The target was a putative Zn-dependent protease from Pseudomonadota.

Target sequence: MNDDMLDRLRAQTGGVRDGALLRFSIANTLLGLSRYAEAADEFREALRFDPTYSAAWKLLGKALLAANDEPGAAAAWTSGIEAAVRRGDKQAEKEMTVFLRRLPGQ

Starting nanobody, numbered sequentially along its chain: AVQLQASGGGFVQPGGSLRLSCAASGFTFLIDAMGWFRQAPGKEREFVSAINLFDGSTYYADSVKGRFTISRDNSKNTVYLQMNSLRAEDTATYYCAAAFDSDLRAVGNVNYWGQGTQVTVSS

Backbone model:
């Protein structure tokens, strides 16, 4: 089980190792545990450290969708597309565009 | 949760072939990548091959390029690894892996692991 891993990762927040990669690792661990709302919160923390982190935008939207927050998923992928365009990440832009278009009511 | 069922391992002589399969079930609609890692006794689990389920792009470790081919059947949420020209150093437990992110090349990116299937290449 990843609960002990999660505790170890969370103990590093606020310290010298805190940053986008640490927060993404925590979020991805939560995502694998099906703790979707908590995962979304940590993906948002990763994005506060690095707003151009395309993987974090993609997975934030997936976590929100899995938590039945479709408007949140749409917002995340819209912001992620804008960030992907700014950094020239054509693959991430393309993927999130498809994710956004597949949402009901979009 | 996602469950991954791997099969197709076995014993084969050097130069032989095996085909592994991995079927994904459960909450699979958000999985963007599937692939294979392997682990020999006493070694770290290492990347073998992956396929991006969005666009079908395939990736291989240098040690298997030209010998292994990954493919998929999206109607069954299944990926396959065709292993040709097998060598003794390919002996390992092979693990199916799946991720929400399309970049499946590192162990840390894997969200779900299957049960291992043994591949043994020996004279």
């Amino acid at each position: 089980m990843n609960d002990d891993m999660l505790d170890r990762l969370r103990a590093q927040t606020g310290g010298v190792r805190d940053g986008a990669l640490l927060r993404f690792s925590i979020a991805n661990t939560l995502l694998g545990l099906s703790r979707y709302a908590e995962a979304a919160d940590e993906f948002r923390e990763a994005l506060r450290f690095d707003p151009t982190y395309s993987a974090a935008w993609k997975l934030l939207g997936k976590a929100l969708l899995a938590a039945n927050d479709e408007p949140g998923a749409a917002a995340a992928w819209t912001s992620g597309i804008e960030a992907a365009v700014r950094r020239g990440d054509k693959q991430a832009e393309k993927e999130m565009t498809v994710f956004l278009r597949r949402l009901p009511g979009q | 949760a996602v469950q991954l069922q791997a099969s197709g391992g076995g014993f084969v002589q050097p130069g032989g072939s095996l085909r592994l399969s991995c079927a994904a079930s459960g909450f699979t609609f958000l999985i963007d990548a599937m692939g294979w890692f392997r682990q020999a006794p006493g070694k770290e689990r290492e990347f073998v091959s992956a396929i991006n389920l969005f666009d079908g792009s395939t990736y291989y470790a240098d040690s298997v390029k030209g010998r292994f081919t990954i493919s998929r059947d999206n109607s069954k949420n299944t990926v396959y690894l065709q292993m040709n020209s097998l060598r003794a150093e390919d002996t390992a437990t092979y693990y199916c892996a799946a991720a929400f992110d399309s970049d499946l090349r590192a162990v840390g990116n894997v969200n779900y692991w299957g049960q291992g299937t043994q591949v043994t290449v020996s004279s």

All structures and effects on binding described here were computed, and are best read as plausible estimates rather than measurements.

## Phenylalanine at 32

Phenylalanine in place of Asp32, in the nanobody's CDR1 loop, decreased predicted affinity. The aspartate had formed a salt bridge with target Lys62, although it also lay near the like charge of target Glu95. The mutant could not be placed reliably, but losing the bridge probably outweighed any relief from repulsion. The starting design remained the baseline.

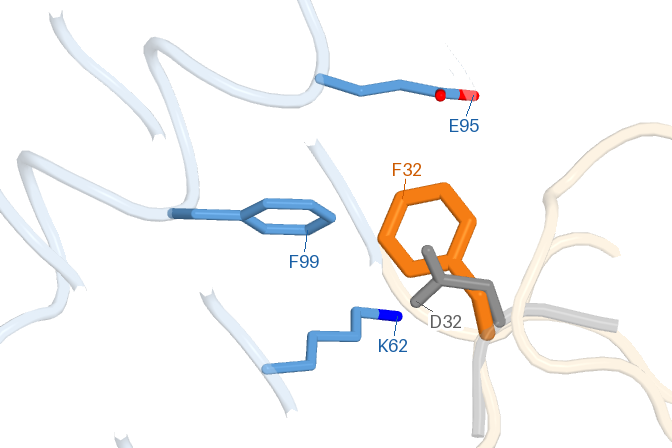
Phenylalanine (orange) in place of Asp32 (gray), with target Lys62, Glu95 and Phe99 (blue). Dashes in these pictures mark polar contacts in a single prediction; the text counts only contacts that most of the models share.

## Alanine at 102

Alanine in place of Ser102, in CDR3, greatly increased predicted affinity. Serine had hydrogen-bonded to target Glu95, whereas alanine only grazed target Lys58. Elsewhere, binder Ala1 gained a backbone hydrogen bond to target Tyr36, and binder Phe100 settled against target Asn28. Removing the hydroxyl may have let the surrounding interface seat better. This mutant became the baseline.

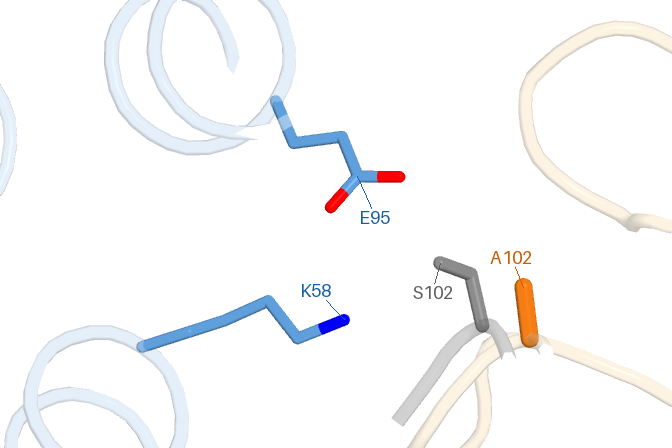
Alanine in place of Ser102, with target Lys58 and Glu95.

## Glycine at 27

Glycine in place of Phe27, in CDR1, was predicted to be harmful. The ring had rested on target Ala66, while glycine made no lasting contact. Binder Tyr112 gained contact with target Gly32, but binder Ala1 lost its hydrogen bond. Lost nonpolar surface and a more flexible loop were both plausible costs.

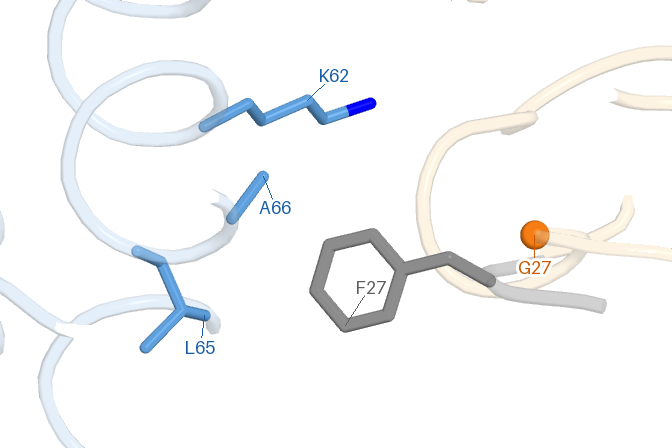
Glycine in place of Phe27, with target Lys62, Leu65 and Ala66.

## Aspartate at 29

Predicted affinity fell with aspartate in place of Phe29. This CDR1 residue had lain against target Lys62, Leu65 and Trp77, with a backbone hydrogen bond to the lysine. Aspartate kept none of these contacts, and the nanobody shifted. A short, charged side chain presumably suited this largely nonpolar patch poorly.

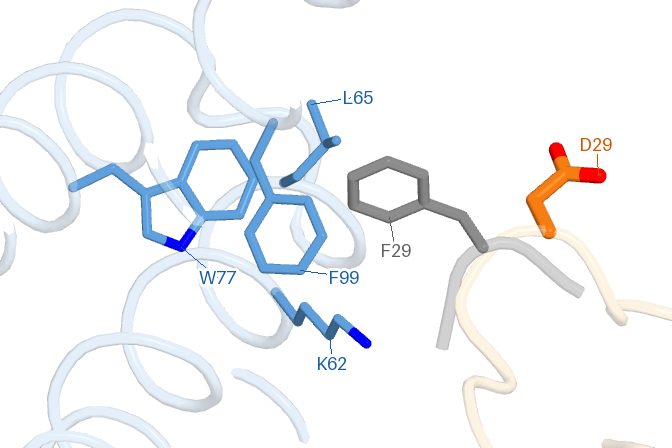
Aspartate in place of Phe29, with target Lys62, Leu65, Trp77 and Phe99.

## Methionine at 30

Methionine in place of Leu30, in CDR1, lowered predicted affinity. Both residues leaned on target Lys62 and made a backbone hydrogen bond to it, so the local contacts did not explain the decrease. Farther away, binder Phe100 lost contact with target Asn28 but gained a backbone hydrogen bond to the same lysine.

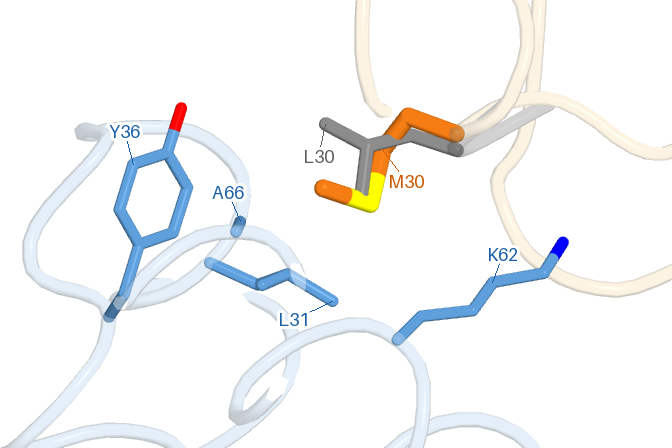
Methionine in place of Leu30, with target Leu31, Tyr36, Lys62 and Ala66.

## Valine at 29

Valine in place of Phe29 was predicted to be very harmful. The nanobody moved, and valine met target Phe99 and Arg102 instead of the patch around target Leu65. Hydrophobicity alone seemed insufficient here, perhaps because a small branched side chain lacked the ring's reach.

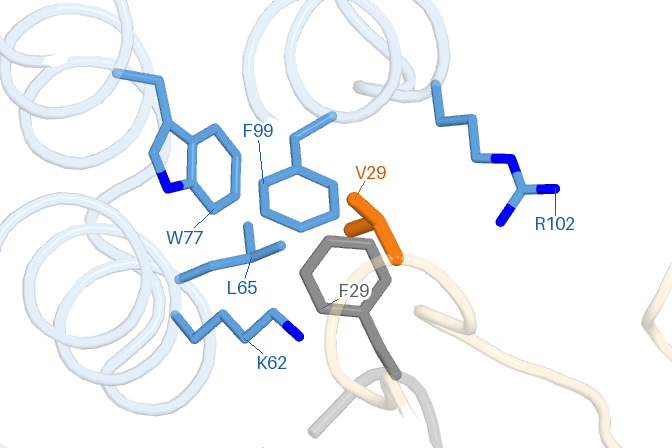
Valine in place of Phe29, with target Lys62, Leu65, Trp77, Phe99 and Arg102.

## Tyrosine at 30

With tyrosine in place of Leu30, predicted affinity dropped sharply. Leucine had fitted against target Lys62, but the mutant had no dependable binding geometry. The larger ring may have been difficult to accommodate beside the lysine.

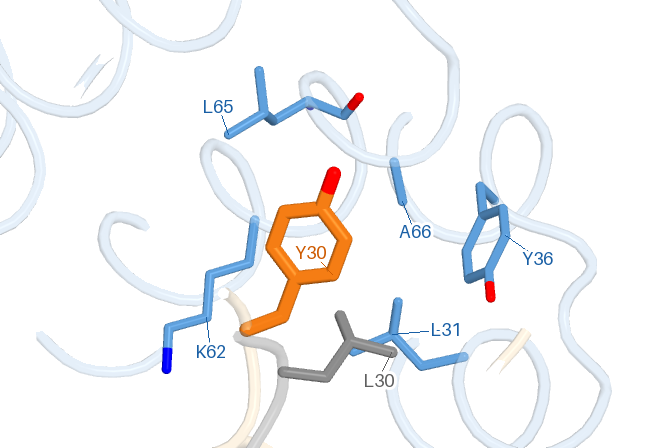
Tyrosine in place of Leu30, with target Leu31, Tyr36, Lys62, Leu65 and Ala66.

## Methionine at 32

Methionine in place of Asp32 caused a large decrease in predicted affinity. In the baseline, the aspartate bridged both Lys58 and Lys62 of the target, whereas the mutant's placement was uncertain. Like phenylalanine, methionine offered no counter-charge, suggesting that the carboxylate mattered.

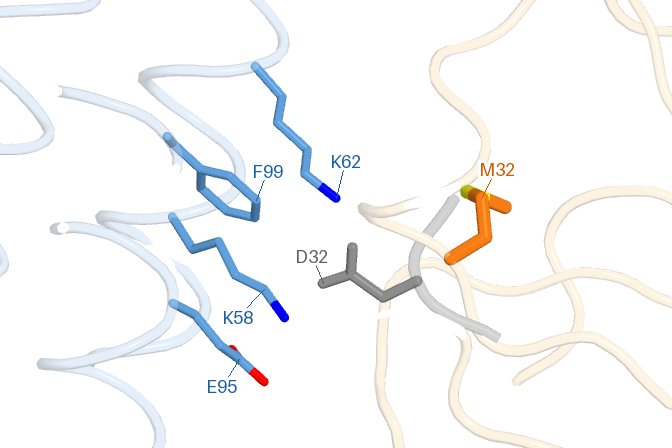
Methionine in place of Asp32, overlaid on the baseline pose, with target Lys58, Lys62, Glu95 and Phe99.

## Asparagine at 101

Asparagine in place of Asp101, in CDR3, was predicted to be strongly harmful. The salt bridge to target Lys58 gave way to a hydrogen bond with target Asn28 and contact with target Leu59. The nanobody shifted, and its Ala1 lost the bond to target Tyr36. Because the swap preserved size, the charge had probably helped to orient the loop.

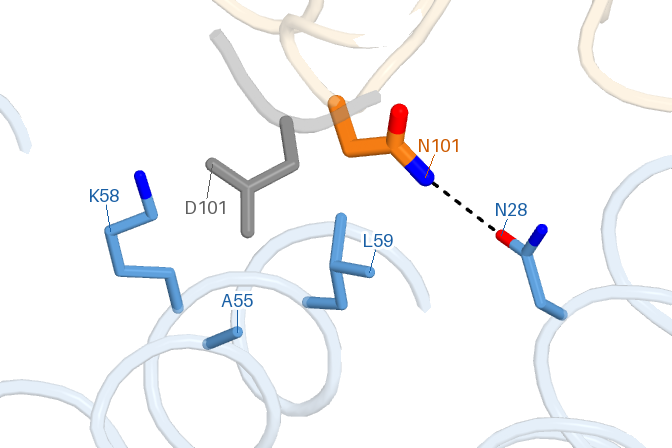
Asparagine in place of Asp101, with target Asn28, Ala55, Lys58 and Leu59.

## Aspartate at 30

Predicted affinity decreased steeply with aspartate in place of Leu30. Instead of pairing with target Lys62, aspartate lost hold of the target. In the rearranged complex, binder Phe29 left target Leu65 and met target Leu31 and Tyr36. Position 30 apparently favored nonpolar contact with the lysine's carbon chain over an opposite charge.

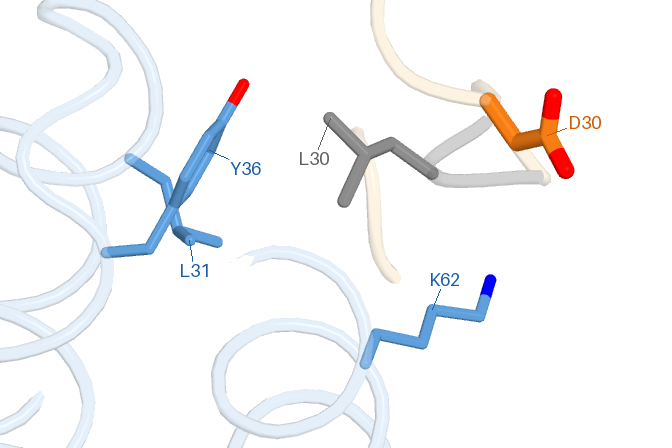
Aspartate in place of Leu30, with target Leu31, Tyr36 and Lys62.

## Tryptophan at 100

Tryptophan in place of Phe100, in CDR3, reduced predicted affinity. Both rings contacted target Asn28, Leu31, Gly32 and Leu59. However, binder Asp101 lost its salt bridge, and binder Asn111 lost its hydrogen bond to target Asn28. The extra bulk may have disturbed these neighbors without reaching any new partner.

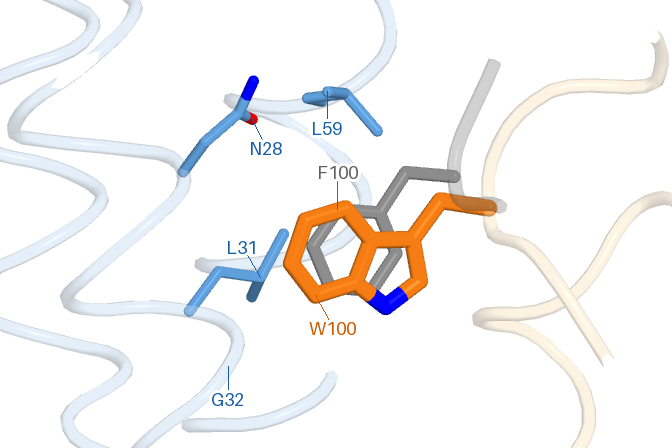
Tryptophan in place of Phe100, with target Asn28, Leu31, Gly32 and Leu59.

## Serine at 108

Serine in place of Gly108, in CDR3, was predicted to be helpful. Neither residue consistently touched the target, and the bridge from binder Asp101 to target Lys58 was lost, so the contacts left the gain unexplained. Serine might have restrained the loop, since it allows fewer backbone conformations than glycine. The swap joined Ala102 in the baseline.

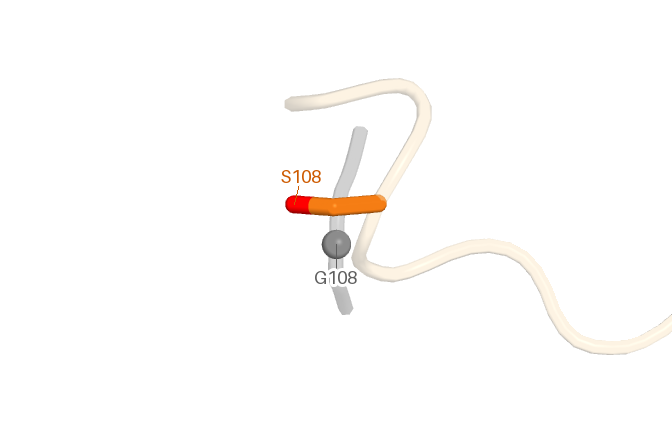
Serine in place of Gly108, with no target residue close enough to show.

## Threonine at 111

Threonine in place of Asn111, in CDR3, greatly decreased predicted affinity. Asparagine had hydrogen-bonded to target Asn28, and no reliable complex emerged for the mutant. Although also polar, threonine probably could not reproduce the reach and geometry of the amide.

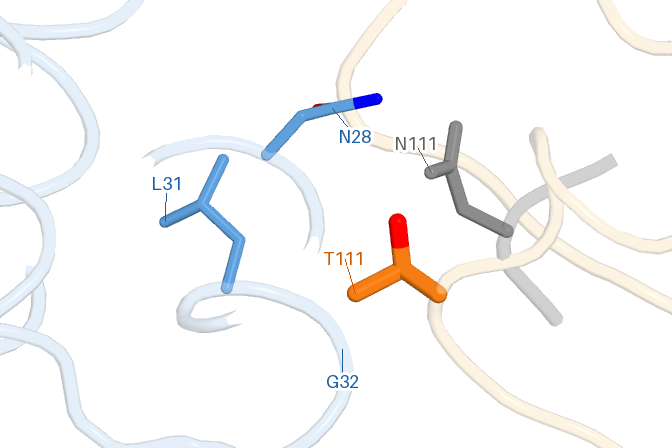
Threonine in place of Asn111, with target Asn28, Leu31 and Gly32.

## Valine at 29, with Ser108

On the updated baseline, valine in place of Phe29 was again predicted to be very harmful. Phenylalanine had covered target Leu65 and Ala66 and made a backbone hydrogen bond to target Lys62. Valine merely brushed the lysine and leucine, and binder Phe27 lost contact with target Tyr36. The repeated loss suggested a need for the ring's broad surface.

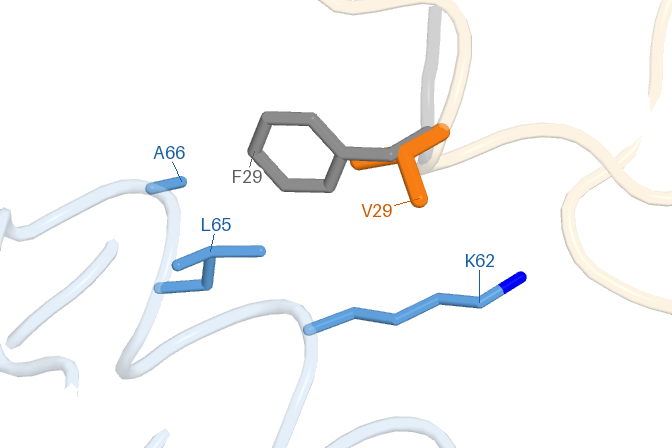
Valine in place of Phe29, with target Lys62, Leu65 and Ala66.

## Isoleucine at 100

Isoleucine in place of Phe100 left predicted affinity far lower. The ring had spanned target Asn28, Leu31, Gly32 and Leu59, while the mutant could not be positioned with confidence. Together with the tryptophan mutant, this pointed to a site suited to a flat ring of moderate size.

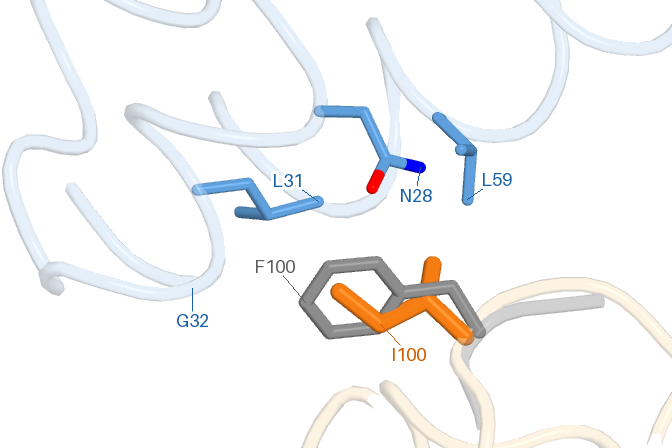
Isoleucine in place of Phe100, overlaid on the baseline pose, with target Asn28, Leu31, Gly32 and Leu59.

## Lysine at 30

Lysine in place of Leu30 was predicted to do considerable harm. Both the packing and the backbone hydrogen bond with target Lys62 disappeared, possibly through repulsion between the lysines. Binder Ala1 and Phe27 also parted from target Tyr36. A new hydrogen bond from binder Asn52 to target Glu95 and the restored salt bridge of binder Asp101 evidently did not compensate.

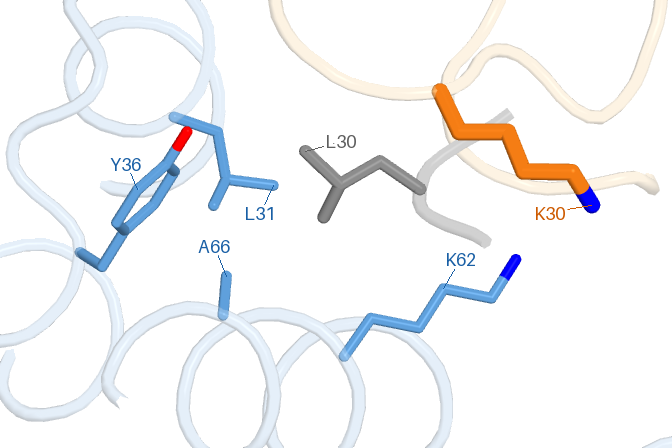
Lysine in place of Leu30, with target Leu31, Tyr36, Lys62 and Ala66.

## Serine at 112

With serine in place of Tyr112, in CDR3, predicted affinity increased. Tyrosine had only skimmed target Leu31 and Gly32, and serine made no persistent contact. Binder Leu30 now reached target Tyr36, and binder Asp101 regained its bridge to target Lys58. Binder Phe100 traded contacts with target Asn28, Gly32 and Leu59 for a backbone hydrogen bond to target Lys62. Removing a bulky, little-used ring may have allowed the loops to settle differently. The swap was kept.

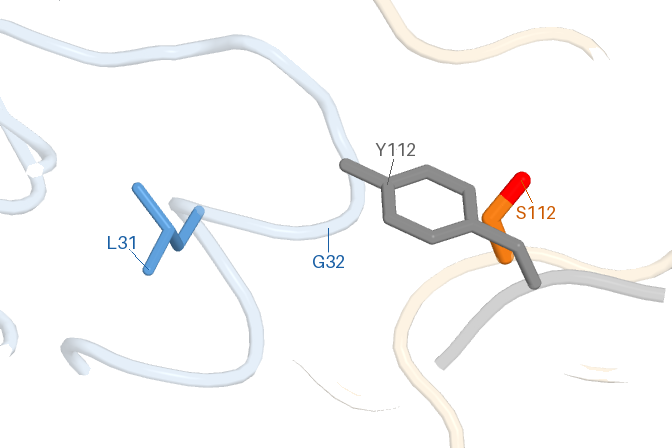
Serine in place of Tyr112, with target Leu31 and Gly32.

## The resulting interface

The best design combined Ala102, Ser108 and Ser112. Its predicted affinity was far higher than that of the starting nanobody, and its interface was modelled with confidence.

Final sequence: AVQLQASGGGFVQPGGSLRLSCAASGFTFLIDAMGWFRQAPGKEREFVSAINLFDGSTYYADSVKGRFTISRDNSKNTVYLQMNSLRAEDTATYYCAAAFDADLRAVSNVNSWGQGTQVTVSS

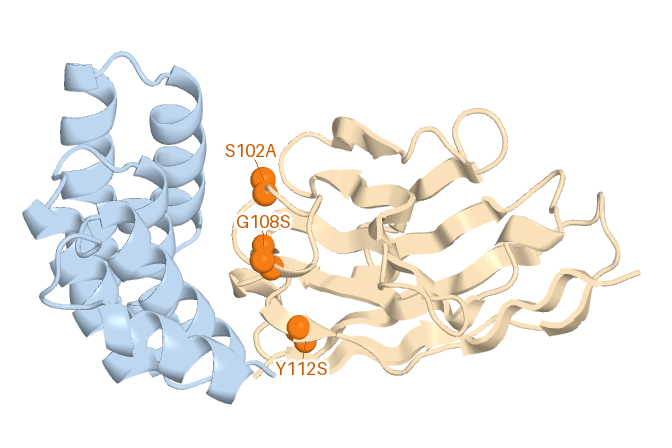
The final complex, with the target in pale blue, the nanobody in pale orange and the swapped side chains as orange spheres.

On this helical face of the target, the predictions favored nonpolar packing around a charged center. In CDR1, that meant aromatic rings at 27 and 29, which together covered target Tyr36, Leu65 and Ala66, and leucine at 30 against target Tyr36 and Lys62. Aspartate at 32 paired with target Lys58 and Lys62, and aspartate at 101 with target Lys58. In CDR3, phenylalanine was preferred at 100, against target Leu31, and asparagine at 111, hydrogen-bonded to target Asn28. Binder Phe54 lay against target Glu95 and Val98, and binder Ala1 bonded to target Tyr36, but neither position was varied.

The predictions disfavored removing the CDR1 rings, neutralizing either aspartate, putting charge or an aromatic ring at 30, and even fairly conservative swaps at 30, 100 and 111. They favored leaving these contacts intact and using small side chains where the binder made little direct contact: alanine at 102 and serine at 108 and 112.